Side-chain swaps in a nanobody directed at Apoptosis inhibitor 5

The surface of Apoptosis inhibitor 5 that this nanobody covers is formed by helices, which present a mixture of aromatic, aliphatic and charged side chains. The binder, a single antibody domain of 116 residues, meets them with its three complementarity-determining loops (CDR1 to CDR3) and part of its framework. All structures and binding outcomes described here are computed predictions, not measurements.

Target sequence: MPTVEELYRNYGILADATEQVGQHKDAYQVILDGVKGGTKEKKLAAQFIQKFFKHFPELADSAINAQLDLCEDEDVSIRWQAIKELVPNRKRSMSRLYIVTLLI

Starting nanobody: QVQLVESGGGLVQPRGSLRLSCAASGFTIRSKVMSWYRQAPGKEREMVSTIVGGDDMTNYSDSVKGRFTISRDNAKNTVYLHMNSLKPEDTAVYYCNAYMGEGDPWGQGTQVTVSS

Here is the predicted structure of the unmutated complex.
């Protein structure tokens, strides 16, 4: 299971990749695996999954399931964090995807 | 050459305030995860705060939440840690770090001492 520091490091790999983000599927998978961690890891995963979601269509189902697992977590603070990340952002033209993600 | 330089530490009384700075060179901080860590004598280094990318997502350890604020100035390529309501247990060397895909640069640290 990834630690907080491993989650930040793999986020860094994706953030540094610029136009080549999609080539780093392994780093995104580490972020998805954060949903299996402790409270701090789950809160970070809840924040990071959506940030790079559009770059990994082949992992879209896994990412949606990971976020939904966090929305159903036993800890209310994790549920709140995960649901908050699903709220539409005006800088993101993904209102339909947000609605689909919320209903699944 | 990638480098991080911390400054702004010093001796301060309890409930006082300090602002730490972390100047980056050799890379831009705009898209990076930037963090503050601290290490007290005889203890392991611990994460204090992070700021993520251009969205300014911030996280804080429980011990500093509500008292410390992380921020950045992309034009100056500098990250700040605004420390308020300082306590003796905040005494430590404070380090700046950037999470990068190849090796994470660290600064040399700046000492913060909160007298009793």
């Amino acid at each position: 299971m990834p630690t907080v520091e491993e989650l930040y490091r793999n986020y860094g790999i994706l953030a540094d990749a610029t136009e080549q983000v999609g080539q780093h599927k392994d780093a995104y998978q580490v972020i998805l695996d954060g949903v299996k961690g402790g409270t701090k890891e789950k809160k970070l995963a809840a924040q990071f999954i959506q940030k790079f979601f559009k770059h990994f269509p082949e992992l879209a189902d896994s990412a949606i399931n990971a976020q939904l697992d966090l929305c159903e977590d036993e800890d209310v603070s994790i549920r709140w964090q995960a649901i908050k990340e699903l709220v539409p952002n005006r800088k993101r033209s993904m209102s339909r995807l947000y609605i689909v993600t919320l209903l699944i | 050459q990638v480098q991080l330089v911390e400054s702004g530490g010093g001796l301060v009384q309890p409930r006082g305030s300090l602002r730490l700075s972390c100047a980056a060179s050799g890379f831009t901080i705009r898209s990076k995860v930037m963090s503050w860590y601290r290490q007290a004598p005889g203890k392991e280094r611990e994460m204090v705060s992070t700021i993520v990318g251009g969205d300014d997502m911030t996280n804080y350890s429980d011990s500093v939440k509500g008292r410390f604020t992380i921020s950045r100035d992309n034009a100056k390529n500098t990250v700040y840690l605004h420390m308020n309501s300082l306590k003796p247990e905040d005494t430590a060397v404070y380090y700046c770090n950037a999470y990068m895909g190849e090796g994470d640069p660290w600064g040399q640290g700046t000492q913060v001492t909160v007298s009793s």

Residues are numbered sequentially along each chain, not by an antibody scheme. At the outset, the binder's Val33, Met47, Thr50 and Tyr99 gather around target Tyr8, while its Val52 and Met57 lie against target Phe48. Binder Lys32, Asp55 and Asp104 form salt bridges with target Asp16, Lys51 and Arg9, respectively. Each mutant is made by swapping binder residues in the best design so far, and is compared with that design.

The first mutant carries G101R in CDR3, and its predicted effect is negative. The backbone of Gly101 hydrogen-bonds to target Asp16, whereas the arginine mutant cannot be placed on the target with confidence. Arginine might seem a natural partner for aspartate, but this close backbone approach may depend on the small size or flexibility of glycine.

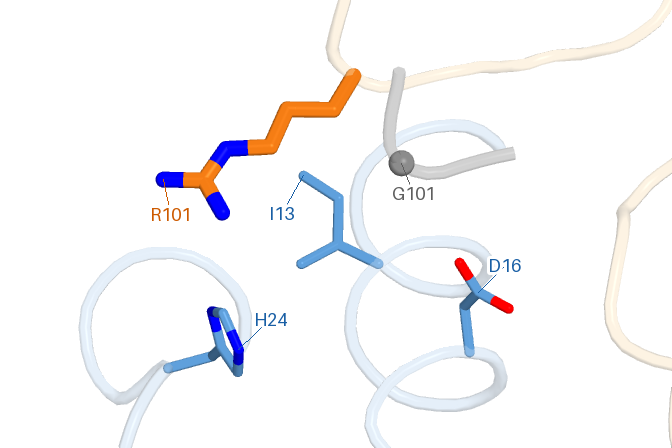
The G101R swap, with the old residue in gray, the new side chain in orange and target Ile13, Asp16 and His24 in blue. These views use one predicted model apiece and draw its polar contacts as dashes; the text follows the consensus of the predictions, so the two can differ.

In CDR2, G54E has a positive predicted effect and is carried forward. Neither glycine nor glutamate holds a steady contact with the target here, so the contacts do not explain the gain.

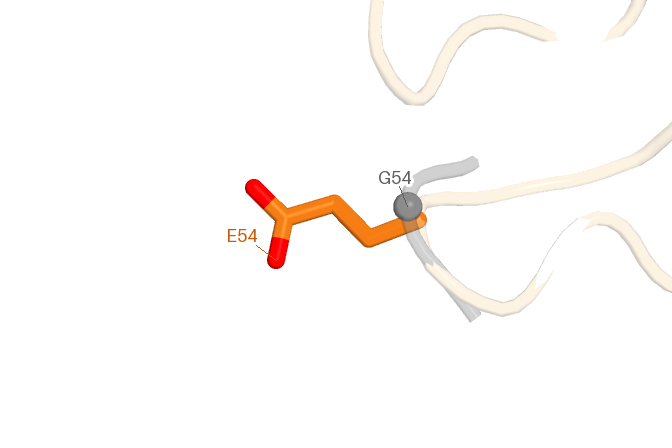
The G54E swap, with no target residue near enough to be drawn.

For M100Y in CDR3, the predicted effect is negative. Met100 only grazes target Asp16, and tyrosine settles more fully against it. More contact need not help: a bulky ring may shield the carboxylate from water without offering a compensating charge.

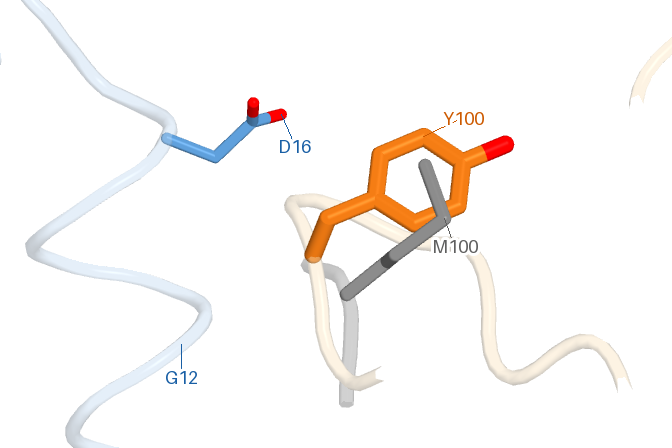
The M100Y swap beside target Gly12 and Asp16.

The neighbouring swap Y99T has a strongly negative predicted effect. Tyr99 rests against target Tyr8 and Arg9, and with threonine no reliable binding arrangement emerges. A short, branched side chain probably cannot replace the broad face that a ring offers to both residues.

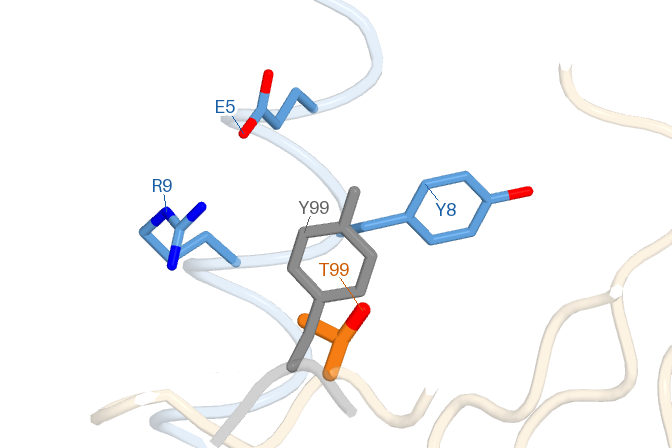
The Y99T swap with target Glu5, Tyr8 and Arg9.

With Y99L, the predicted effect is also strongly negative. Leucine is larger and more hydrophobic than threonine, yet the packing against target Tyr8 and Arg9 again gives way to an uncertain placement. Hydrophobicity alone appears insufficient, and Tyr99 stays.

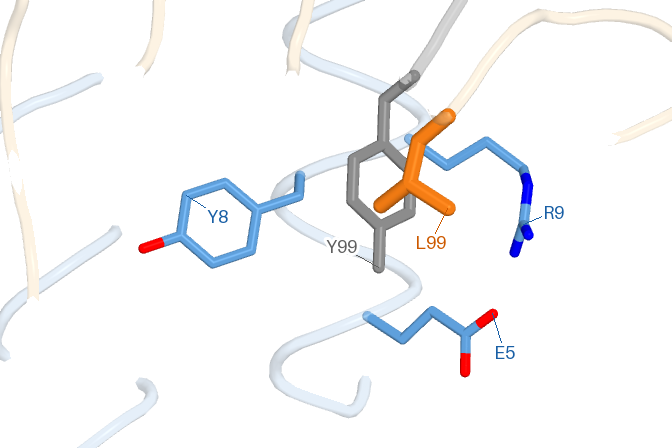
The Y99L swap with target Glu5, Tyr8 and Arg9.

The CDR1 swap S31G is positive in its predicted effect and joins G54E in the best design so far. Serine and glycine both merely brush target Tyr11 and Ala15. Glycine may let the loop adopt a more comfortable shape, but the unchanged contacts supply no explanation.

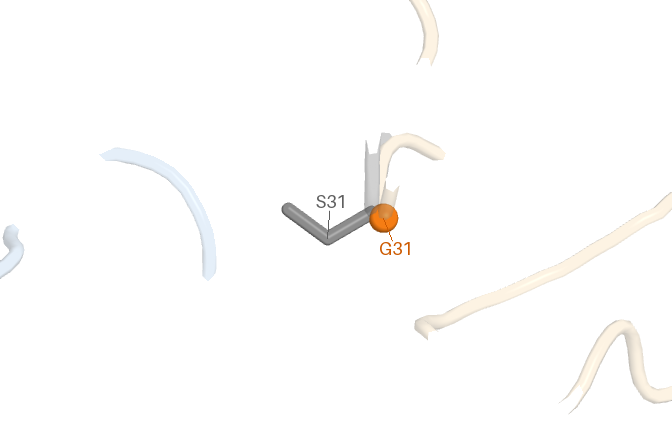
The S31G swap, with no target residue close enough to appear.

Returning to CDR2, V52F gives a positive predicted effect and is retained. Val52 lies against target Tyr8, Tyr11 and Phe48; phenylalanine keeps these partners and also reaches target Gln47. The larger ring plausibly fills this aromatic patch better. The gain comes even though binder Thr50 loses a hydrogen bond to target Tyr8 and binder Met57 ceases to touch target Phe48 and Lys51.

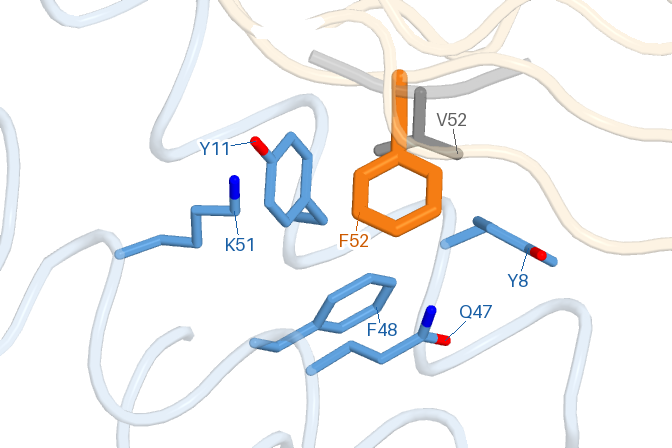
The V52F swap among target Tyr8, Tyr11, Gln47, Phe48 and Lys51.

On this background, the predicted effect of Y99V is strongly negative. Valine keeps tyrosine's contact with target Arg9 but no longer reaches target Tyr8, and the backbone hydrogen bond from binder Gly101 to target Asp16 disappears. The ring at position 99 may therefore help to position the rest of CDR3.

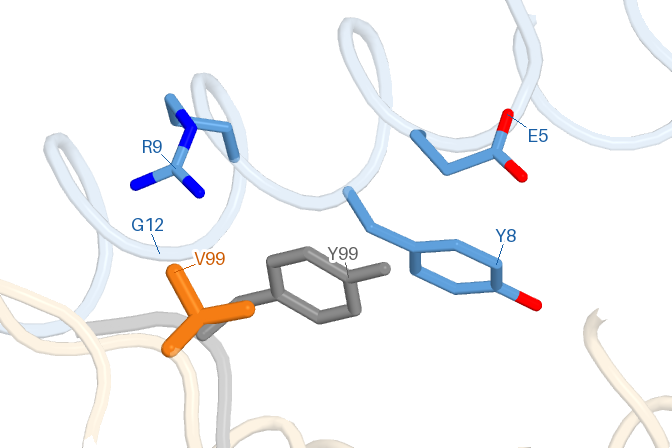
The Y99V swap with target Glu5, Tyr8, Arg9 and Gly12.

The F52A mutant shows a large negative predicted effect. Alanine touches only target Tyr11, giving up the ring's contacts with target Tyr8, Gln47 and Phe48. Binder Met57 regains its place against target Phe48, but apparently cannot make up for the missing bulk.

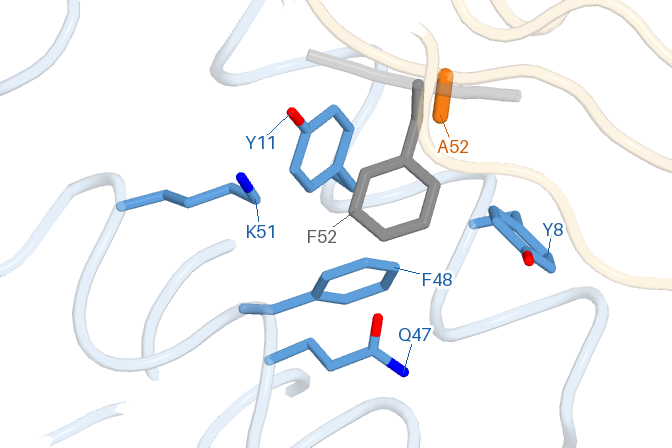
The F52A swap among target Tyr8, Tyr11, Gln47, Phe48 and Lys51.

When K32R, Y99I and D104S are made together, the predicted effect is strongly negative. Arg32 keeps the salt bridge to target Asp16 but not the packing that lysine provides. Ile99 still touches target Tyr8 and Arg9, while Ser104 forfeits the salt bridge to that arginine. The lost charge pair and the missing ring are both plausible causes, but their shares cannot be separated.

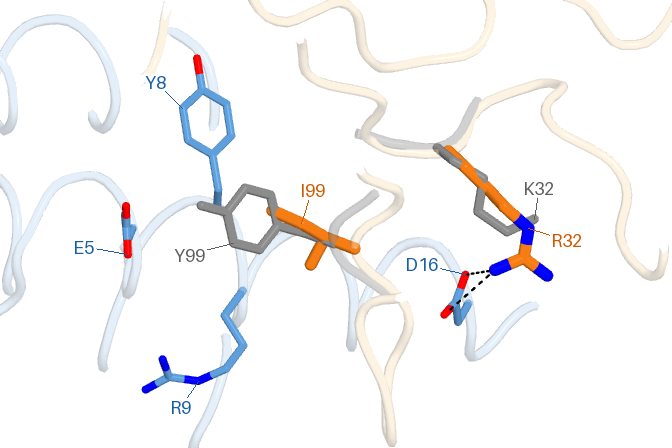
The Y99I and K32R swaps with target Glu5, Tyr8, Arg9 and Asp16.

For D55Y in CDR2, the predicted effect is negative. Asp55 pairs with target Lys51, whereas tyrosine only skims target Arg90 and Lys91. Binder Glu54 takes over the salt bridge, but binder Met57 and Asn59 both lose their hold on target Gln47. This suggests that the loop sits better when the acidic partner comes from position 55.

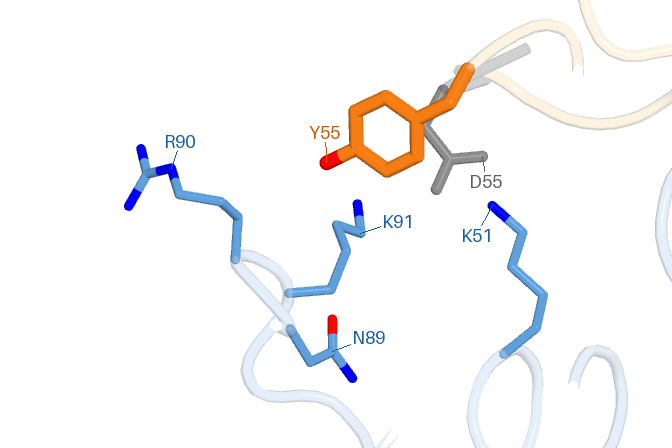
The D55Y swap with target Lys51, Asn89, Arg90 and Lys91.

The T50W swap produces a strongly negative predicted effect. Thr50 is tucked against target Tyr8, and the tryptophan mutant finds no well-defined position on the target. There is probably too little room for an indole ring in this crowded part of the interface.

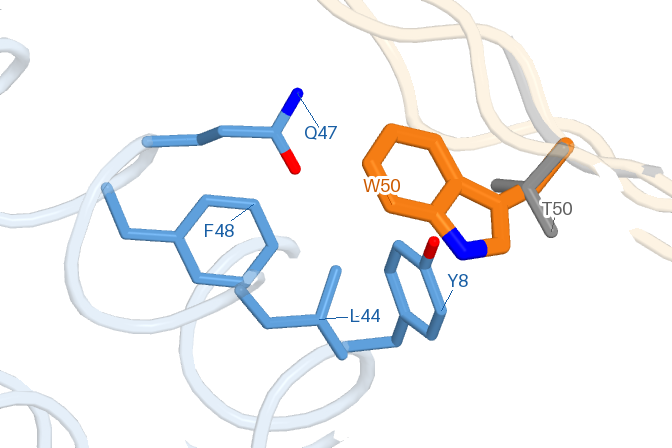
The T50W mutant laid onto the earlier design's pose, with target Tyr8, Leu44, Gln47 and Phe48.

Combining Y99F, M100L and D104E in CDR3 has a positive predicted effect, and all three swaps are carried forward. Phe99 preserves the ring's contacts with target Tyr8 and Arg9, suggesting that the hydroxyl is dispensable. Leu100 lightly touches target Gly12 as well as Asp16. The longer Glu104 keeps the salt bridge to target Arg9 and now also lies against that residue, while binder Thr50 recovers its hydrogen bond to target Tyr8. No single swap can be credited with the gain.

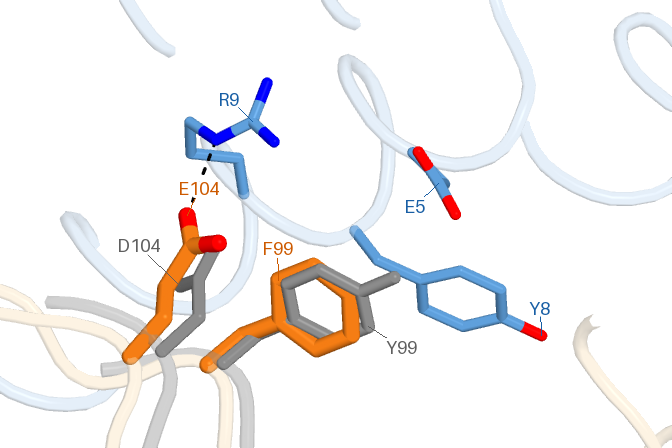
The Y99F and D104E swaps with target Glu5, Tyr8 and Arg9.

The predicted effect of E54Y is strongly negative. Tyrosine, like glutamate, makes no lasting contact with the target, yet the nanobody shifts on the surface. Binder Thr50 loses its hydrogen bond to target Tyr8, binder Phe52 leaves target Tyr11, and the salt bridge from binder Asp55 to target Lys51 breaks. Position 54 seems to act indirectly, perhaps through loop shape or local charge.

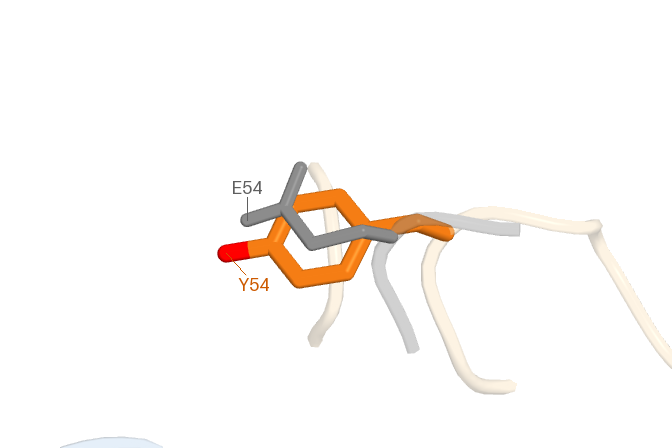
The E54Y swap, with no target residue within drawing distance.

A mutant bearing F52L, D55E and L100F has a large negative predicted effect. Leu52 keeps target Tyr8, Tyr11 and Phe48 but loses Gln47; Glu55 still pairs with target Lys51; and Phe100 grazes target Asp16 but no longer Gly12. The hydrogen bonds from binder Thr50 to target Tyr8 and from binder Asn59 to target Gln47 also vanish. Removing the ring at position 52 may contribute, although the other swaps could matter as much.

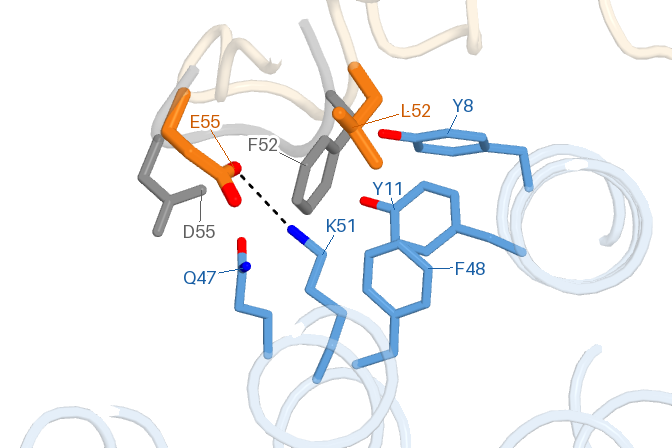
The F52L and D55E swaps among target Tyr8, Tyr11, Gln47, Phe48 and Lys51.

With F99L, the predicted effect is strongly negative. Leucine stays against target Tyr8 but loses the ring's contact with target Arg9. Binder Thr50 and Gly101 also lose their hydrogen bonds to target Tyr8 and Asp16, respectively, and binder Phe52 parts from target Gln47. Together with the other swaps at position 99, this points to a need for a flat aromatic side chain.

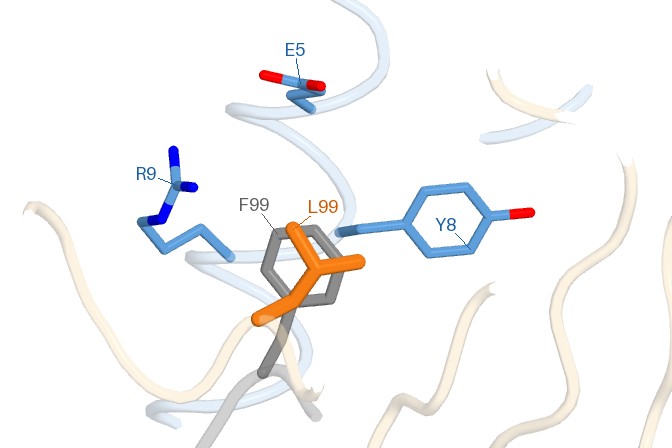
The F99L swap with target Glu5, Tyr8 and Arg9.

The best design overall carries S31G, V52F, G54E, Y99F, M100L and D104E. Its modelled interface is confident, and the predicted effect relative to the starting nanobody is strongly positive.

Final nanobody: QVQLVESGGGLVQPRGSLRLSCAASGFTIRGKVMSWYRQAPGKEREMVSTIFGEDDMTNYSDSVKGRFTISRDNAKNTVYLHMNSLKPEDTAVYYCNAFLGEGEPWGQGTQVTVSS

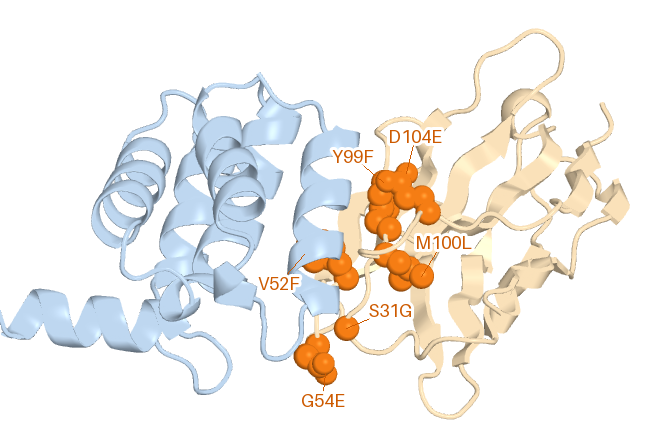
The whole final complex, with the target in pale blue, the binder in pale orange and the side chains that differ from the start as orange spheres.

For this target, the predictions favor a binder built around two aromatic rings: phenylalanine at position 52, covering target Tyr8, Tyr11, Gln47 and Phe48, and phenylalanine or tyrosine at position 99, spanning target Tyr8 and Arg9. Binder Val33, Met47 and a compact Thr50 complete the packing around target Tyr8. Around this core, they favor acidic side chains at binder positions 55 and 104, facing target Lys51 and Arg9, with hydrogen bonds from binder Tyr37 to target Glu5, from binder Asn59 to target Tyr8 and Gln47, and from the backbone of binder Gly101 to target Asp16. Glycine at binder position 31 and glutamate at 54 are preferred despite little or no direct contact. The changes to avoid in the binder, by these predictions, are removing either ring, giving up the acidic partners, replacing Gly101 with arginine, and placing bulky aromatics at positions 50, 54, 55 or 100.